A tryptophan on a strand of the target, an ester cyclase from Pedobacter, is the landmark of this binding site. The site also includes aliphatic side chains, a loop with two prolines, and a pair of acidic residues. The binder is a 92-residue miniprotein that meets this surface with three strands and a helix.

Target sequence: MIKVLTKKNNMDNQVEKNKAICKVFFDELFNQKNIDAIDKFVDSSVTIQNPFPGQRSGADGYRDISQIYNLAFPDLKISFNNIIGDGDKVTCHFTLEGTHKDVFMNVPATGIKVKYDLVYILKFSNEKITGHWSLEDSLSVLQQIGAVSI

Starting binder: GERVLVDVFVKAFLAQYKGKSYLVALIFYVFEDEEGNLSLASYIIAFRDKKGKPPDPDLAYEIVQKVEEKKKKVFAALLKAKGNEIPTIKIN

Modelled complex:
Amino acid sequence: MIKVLTKKNNMDNQVEKNKAICKVFFDELFNQKNIDAIDKFVDSSVTIQNPFPGQRSGADGYRDISQIYNLAFPDLKISFNNIIGDGDKVTCHFTLEGTHKDVFMNVPATGIKVKYDLVYILKFSNEKITGHWSLEDSLSVLQQIGAVSI
Amino acid sequence: GERVLVDVFVKAFLAQYKGKSYLVALIFYVFEDEEGNLSLASYIIAFRDKKGKPPDPDLAYEIVQKVEEKKKKVFAALLKAKGNEIPTIKIN
Repeated sequence: MIKVLTKKNNMDNQVEKNKAICKVFFDELFNQKNIDAIDKFVDSSVTIQNPFPGQRSGADGYRDISQIYNLAFPDLKISFNNIIGDGDKVTCHFTLEGTHKDVFMNVPATGIKVKYDLVYILKFSNEKITGHWSLEDSLSVLQQIGAVSI
Repeated sequence: GERVLVDVFVKAFLAQYKGKSYLVALIFYVFEDEEGNLSLASYIIAFRDKKGKPPDPDLAYEIVQKVEEKKKKVFAALLKAKGNEIPTIKIN
């Protein structure tokens, strides 16, 4: 009984730690524009699902996304709508805001302010991100900047 | 060899999954190599339920895996679609 309770508390502590890591990491990466945070929190061989065409694999793929967003939206800010942890996974629901100041998805700068939501599902091992799945409402961005009408 | 981007376009479909429909939109990048061969890359840029909202993340992940399993069928239907046509595709 005592060992079972101790093991459950260690799993709950680990989930809460992984959630805290997500909050720190994505704030550092997106709000503070600190790409060095990738080396601290992301495993070098992280698996990235649904990558942008041409995005590199592993941790370099995180650098690619950071560069794309920082170029296109230099004033980008994120806010956390929800962070849910379960087992070795953390789900983050963000809202991103920024001003379209440079190329984004082949669309030249428009100067238009955008706001959209995205969801990340992060897998953890040894307090580092080892898996990344994302679903971003980039269509909303393309519609807001006038590049797509559907 | 070196590839040149020659086209970018958006297509969308209604994914039918377990009796419900979800709008899935993709952006397509068309590349041409030095020999004139075309290649295609894509990225999902929207996933919305009938109310225009994203489904729960676990359900969204599950459906995206099914779309990937059937991507040959999905791409064939999307590339046949004309203009802003939104085909319905079963992915169960």

All structures and binding changes described here are computational predictions rather than experimental observations. Each candidate is made from the baseline, the best design so far, and compared with it. Mutations always refer to the binder.

## Candidate 1

Problem: What does A41L/R48I/Q65L do to the starting design?

Solution: Predicted binding is greatly reduced. Binder Ala41 and Gln65 have little contact to lose, but isoleucine cannot reproduce the salt bridge from Arg48 to target Asp137. That loss is only a suspect, since the variant has no reliable bound structure.

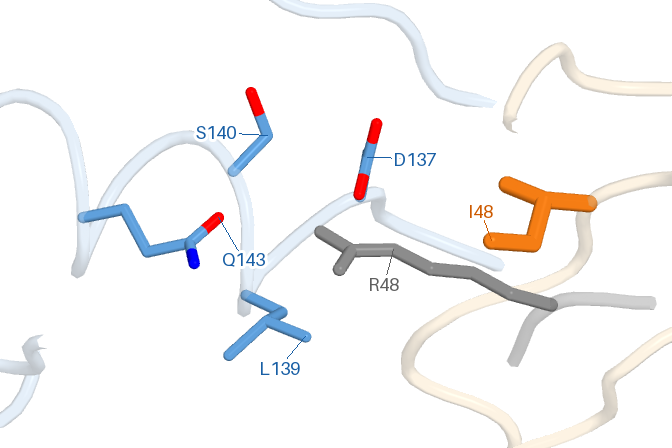
R48I is shown with the old side chain gray, the new one orange, and target Asp137, Leu139 and Gln143 blue. Each close-up shows one of several predicted models, with close polar atoms joined by dashes; a bond that most other predictions lack is treated as absent in the text.

## Candidate 2

Problem: How does A12Q/Y43G/R48V fare?

Solution: It ranks far lower, and its placement is uncertain. Glycine removes the ring that lies against target Asn50 to Pro53 and Met105, while valine removes the charge facing target Asp137. Either could matter.

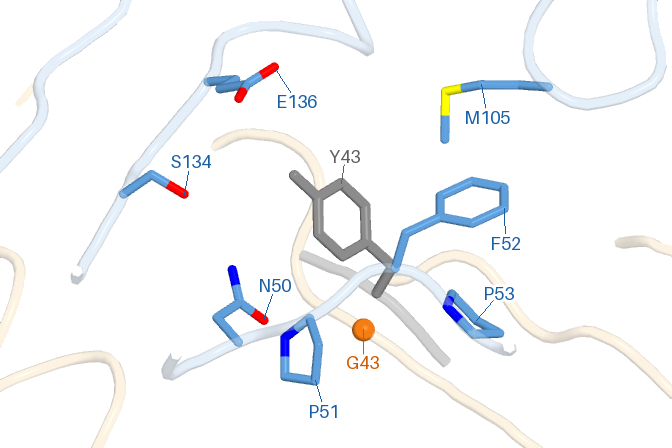
Y43G is laid onto the earlier pose beside target Asn50 to Pro53 and Met105.

## Candidate 3

Problem: Where does A12D/Y29I/Y43F rank?

Solution: It falls far below the baseline. Phenylalanine keeps the ring of binder Tyr43, but isoleucine replaces the Tyr29 ring resting on target Pro53, and aspartate adds charge near target Ile150. With no dependable pose, these effects cannot be separated.

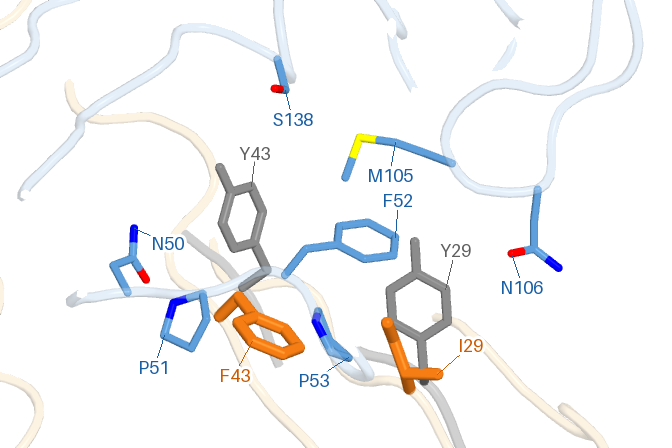
Y43F and Y29I are overlaid on the earlier pose near target Phe52, Pro53 and Met105.

## Candidate 4

Problem: What follows from I44Q alone, in the third strand?

Solution: A much weaker binder is expected. Binder Ile44 sits against target Leu135, and a polar amide may suit that greasy neighbour poorly or support the strand less well. The new complex is too uncertain to tell.

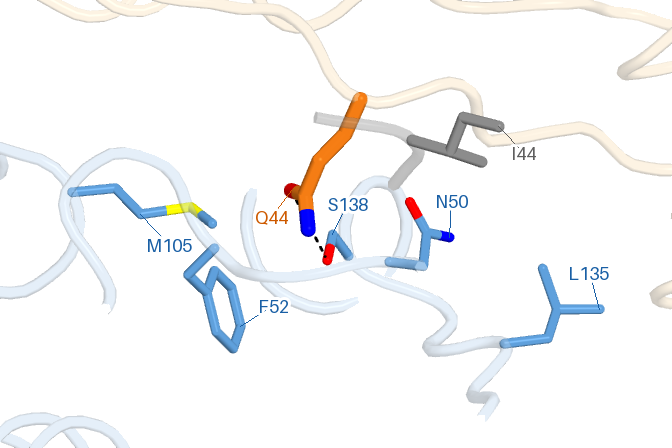
I44Q appears with target Asn50, Phe52 and Leu135.

## Candidate 5

Problem: Does R48M/V64K/Q65M help or hurt?

Solution: It is predicted to weaken binding sharply, and no clear binding mode emerges. Methionine cannot form the salt bridge to target Asp137, and lysine puts a charge where binder Val64 meets the landmark tryptophan, target Trp133.

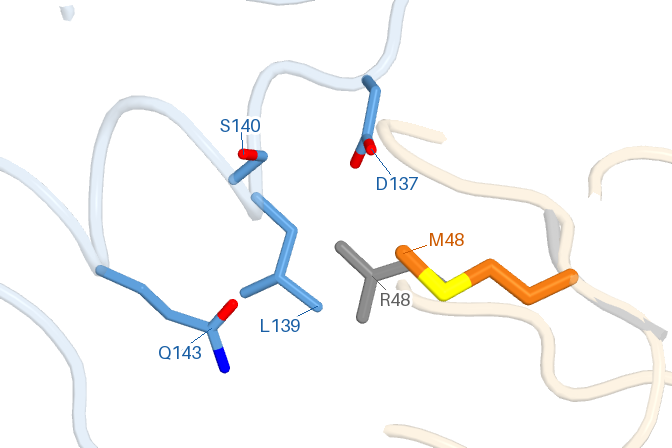
R48M is superimposed on the earlier pose near target Asp137 and Gln143.

## Candidate 6

Problem: How does the third strand take I45F?

Solution: The result is a far poorer predicted binder. Binder Ile45 fits against target Met105, Ser138 and Leu139, with backbone hydrogen bonds to the last two. A rigid ring may be too bulky here, though no trustworthy pose confirms this.

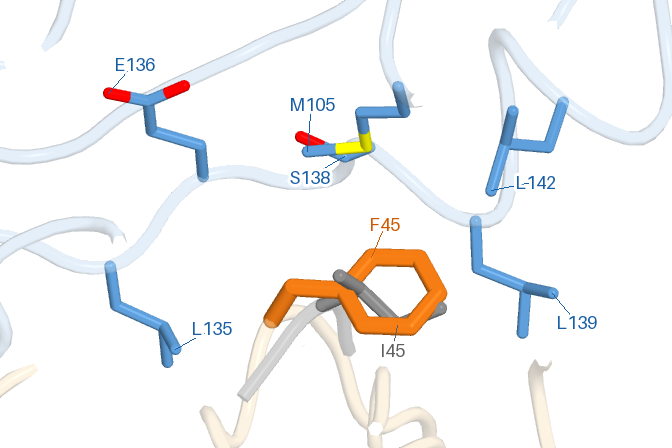
I45F is drawn among target Met105, Ser138, Leu139 and Leu142.

## Candidate 7

Problem: What is the effect of A12Y/A46N/R48L?

Solution: Predicted binding is reduced, and the docking is uncertain. Binder Ala46, which touches target Leu139, becomes larger and polar, and the charge paired with target Asp137 disappears again. Both are plausible costs.

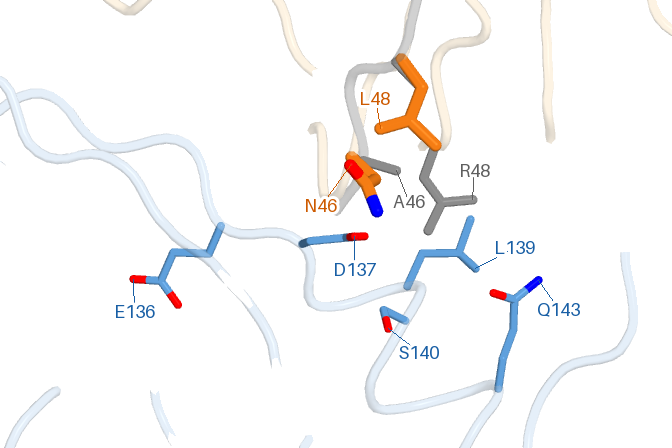
R48L and A46N are laid onto the earlier pose by target Asp137 and Leu139.

## Candidate 8

Problem: How does I44S/P57L/Y61I, spanning strand and helix, compare?

Solution: It ranks much lower and cannot be placed confidently. Three patches of packing change together: binder Ile44 on target Leu135, Pro57 on target Thr91 and Val119, and Tyr61 on target Ile121 and Trp133. The polar serine echoes candidate 4, but need not be the cause.

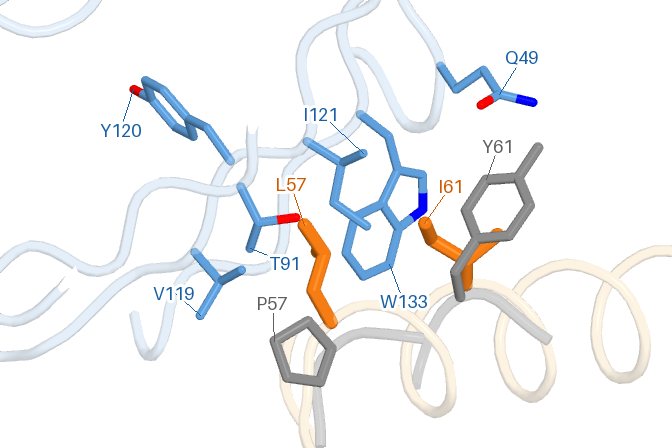
P57L and Y61I are overlaid on the earlier pose with target Thr91, Val119, Ile121 and Trp133.

## Candidate 9

Problem: What happens with S42W/Y61W/N84K?

Solution: It is expected to be a weaker binder. Binder Trp61 keeps contact with target Trp133 but exchanges target Ile121 for Gln49. Trp42 finds no steady partner, and Lys84 only grazes the target. Packing on target Val119 and Met105 also diminishes, perhaps because the fit shifts.

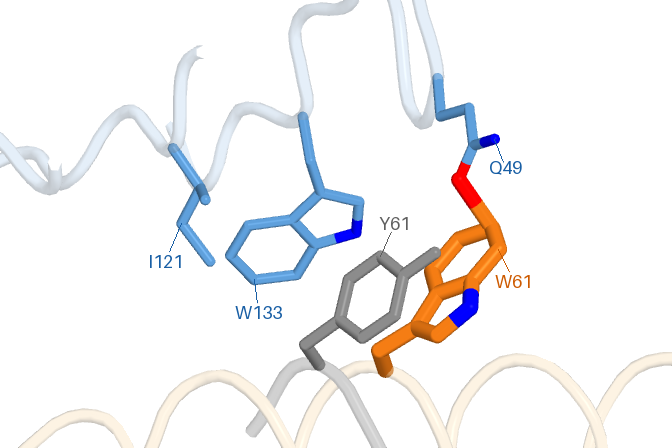
Y61W is shown with target Gln49, Ile121 and Trp133.

## Candidate 10

Problem: Where does F31Y/Y43K/P54L rank?

Solution: It ranks far higher and becomes the baseline. Binder Lys43 gives up the tyrosine's contact with target Met105 but still lies along Pro51, Phe52 and Pro53, adding a hydrogen bond to the target's Asn50 backbone and a salt bridge to its Glu136. Lysine plausibly suits this spot because it offers both a nonpolar stem and a charged tip.

In a binder loop, Leu54 reaches target Val119 and Leu135 where proline has no steady contact, while Tyr31 merely brushes the target. The backbone of binder Ile44 also gains a hydrogen bond to target Asn50. No single mutation can claim the gain.

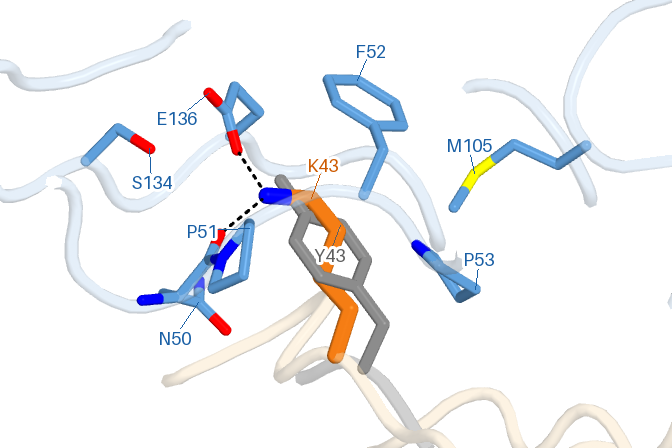
Y43K is drawn beside target Asn50 to Pro53 and Glu136.

## Candidate 11

Problem: What does F47I do to this new baseline?

Solution: Predicted binding is improved, and the mutation is carried forward. Both side chains rest on target Leu135, and binder Ile44 loses its own contact there, so the contacts do not explain the gain. Isoleucine's preference for strands may contribute.

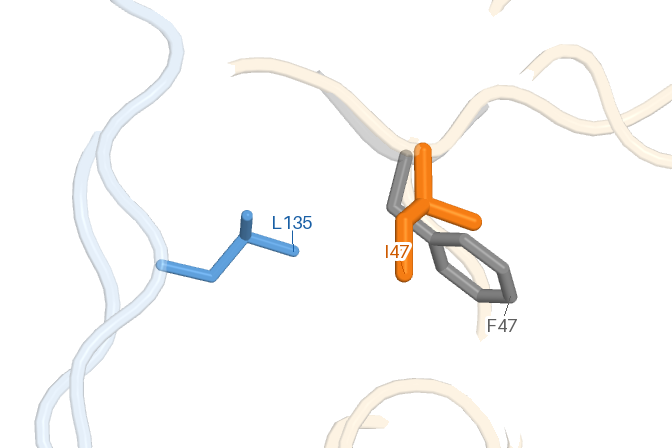
F47I appears next to target Leu135.

## Candidate 12

Problem: How does K43G/I45L/R48E, all in the third strand, fare?

Solution: Predicted binding drops steeply, with no convincing pose. The binder loses the positive partners of target Glu136 and Asp137, and glutamate may repel the latter. Leucine also reshapes the side chain facing target Met105.

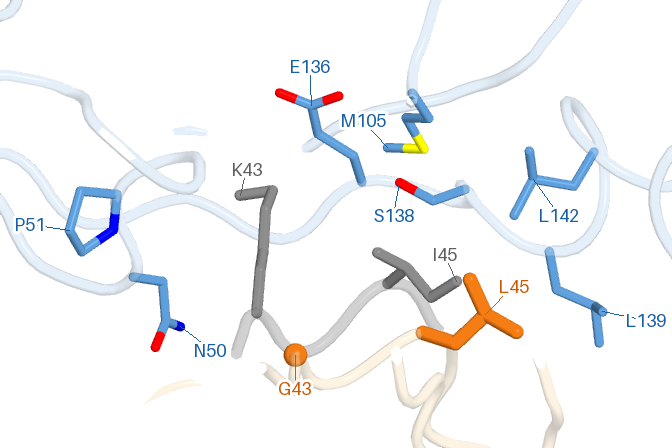
I45L and K43G are shown with target Asn50, Met105, Glu136 and Leu139.

## Candidate 13

Problem: What comes of I45A on its own?

Solution: It makes a much poorer predicted binder. Alanine keeps the backbone hydrogen bonds to target Ser138 and Leu139 but loses isoleucine's packing on them and on Met105. Together with candidate 6, this suggests that the space needs filling with a side chain of the proper size.

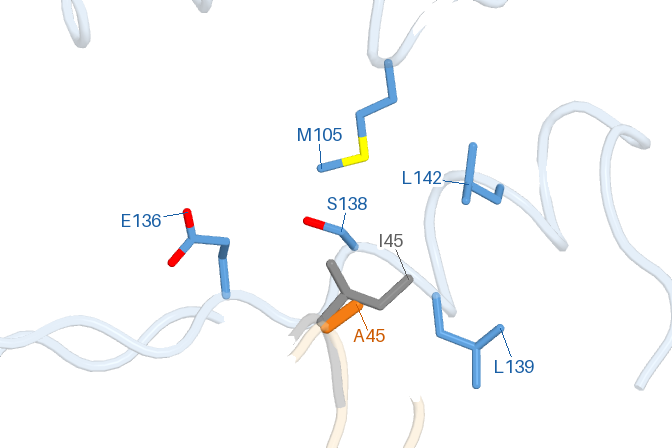
I45A sits among target Met105, Ser138 and Leu139.

## Candidate 14

Problem: Does V8Y/Y61I/V64L raise or lower the ranking?

Solution: It lowers it greatly. Binder Tyr8 still meets target Asn106, and Ile61 retains target Ile121 and Trp133 while adding Leu135. However, Leu64 leaves target Trp133 for Asn50, and binder Ile47 loses target Leu135. The rearranged packing may simply fit less well.

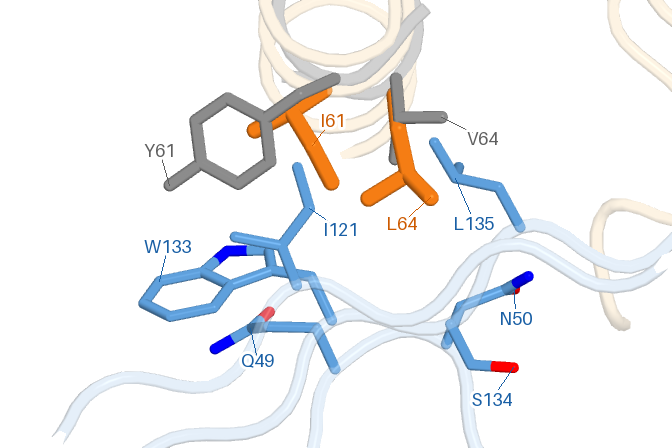
Y61I and V64L are drawn with target Asn50, Ile121, Trp133 and Leu135.

## Candidate 15

Problem: What is the effect of Y31H/I44T/R48L?

Solution: Binding is predicted to weaken greatly. Binder Thr44 keeps the backbone bond to target Asn50 and touches Leu135, and His31 gives up only glancing contacts. Leu48 loses all of arginine's interactions: the salt bridge to target Asp137, packing on Leu139 and a hydrogen bond to Gln143. That looks the likeliest cause, though it is not isolated.

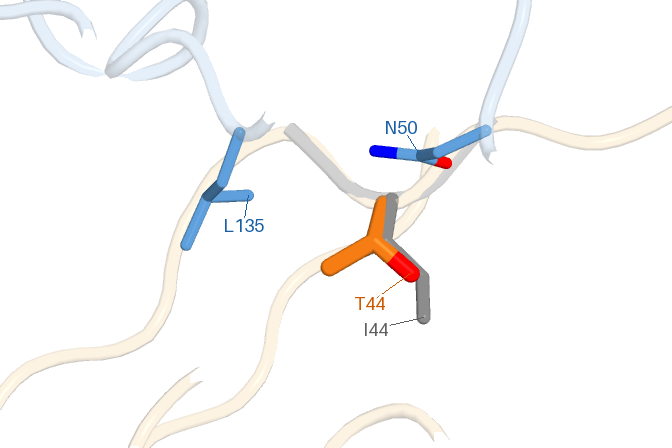
I44T is shown beside target Asn50 and Leu135.

## Candidate 16

Problem: How does I45N compare with the baseline?

Solution: It ranks far lower. Asparagine contacts target Ser138 and Leu139 and hydrogen-bonds to their backbone, but no longer packs against target Met105. Since it is close to isoleucine in size, nonpolar character probably matters here too.

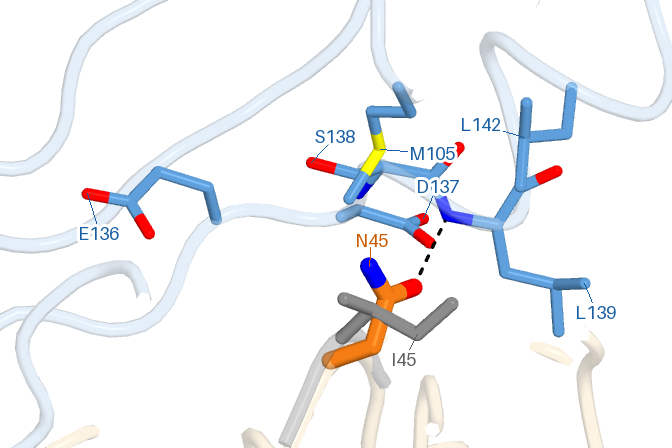
I45N appears with target Met105, Ser138 and Leu139.

## Candidate 17

Problem: What happens with I27V/P57F/V64S?

Solution: It is expected to be a stronger binder and becomes the baseline. In the helix, Phe57 keeps proline's contacts with target Thr91 and Val119 and extends to Ile84 and His93. Binder Ser64 stays against target Trp133 and adds a hydrogen bond to it, while Tyr61 gains one to target Gln49. Val27 preserves contact with target Met105. Together these changes appear to outweigh the packing lost by binder Leu54 and Tyr29.

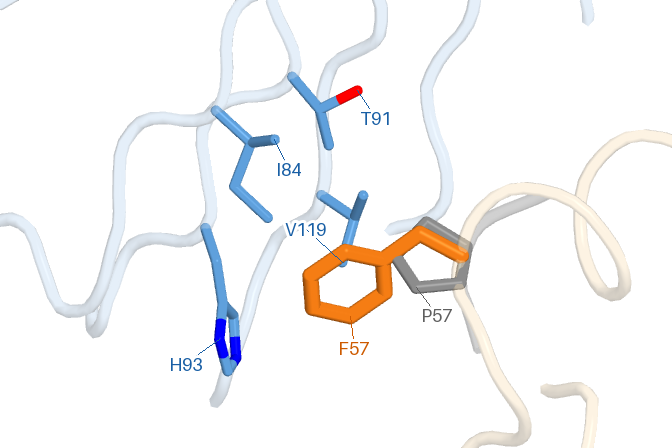
P57F is drawn with target Ile84, Thr91, His93 and Val119.

## Candidate 18

Problem: How does L5F/Y29L/I44N, spread over three strands, fare?

Solution: Predicted binding is greatly reduced. The three positions keep their respective target partners, Asn106, Pro53 and Asn50, so the contacts leave this unexplained. Asparagine may support the strand less well than isoleucine.

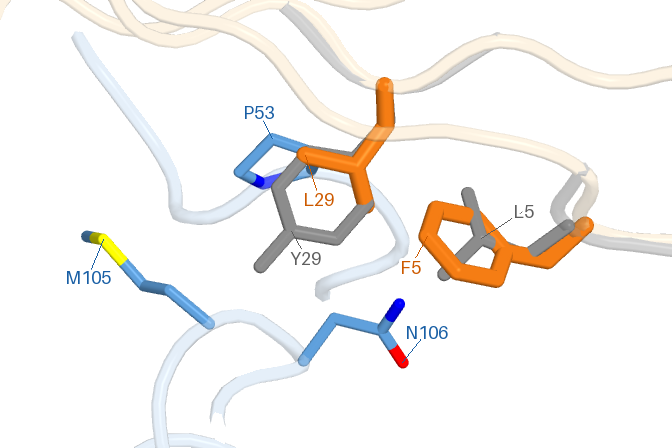
Y29L and L5F are shown near target Pro53, Met105 and Asn106.

## What the target wants

The best design is candidate 17, a far better predicted binder than the start, with a confidently modelled interface. It carries I27V/F31Y/Y43K/F47I/P54L/P57F/V64S.

Final binder: GERVLVDVFVKAFLAQYKGKSYLVALVFYVYEDEEGNLSLASKIIAIRDKKGKLPDFDLAYEISQKVEEKKKKVFAALLKAKGNEIPTIKIN

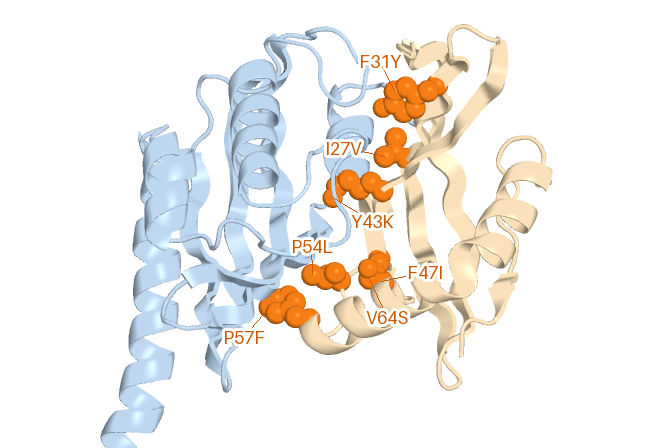
The final complex shows the target in pale blue and the binder in pale orange, with side chains that differ from the start as orange spheres.

The predictions favor an interface built on the binder's third strand, whose backbone bonds to target Asn50, Ser138 and Leu139. Single mutations give the clearest evidence: isoleucine is preferred to glutamine at binder position 44, to phenylalanine, alanine and asparagine at 45, and to phenylalanine at 47. On either side, binder Lys43 and Arg48 pair with target Glu136 and Asp137, although support for these positive charges comes only from combined mutations.

On the binder's helix, the favored combination is a broad aromatic ring at 57, tyrosine at 61 against target Ile121 and Trp133, and a small hydrogen-bonding serine at 64 beside that same tryptophan. The predictions argue against polar side chains at 44, changes of size or polarity at 45 and, less directly, replacing Tyr61 or removing the positive charges that face the target's acidic pair.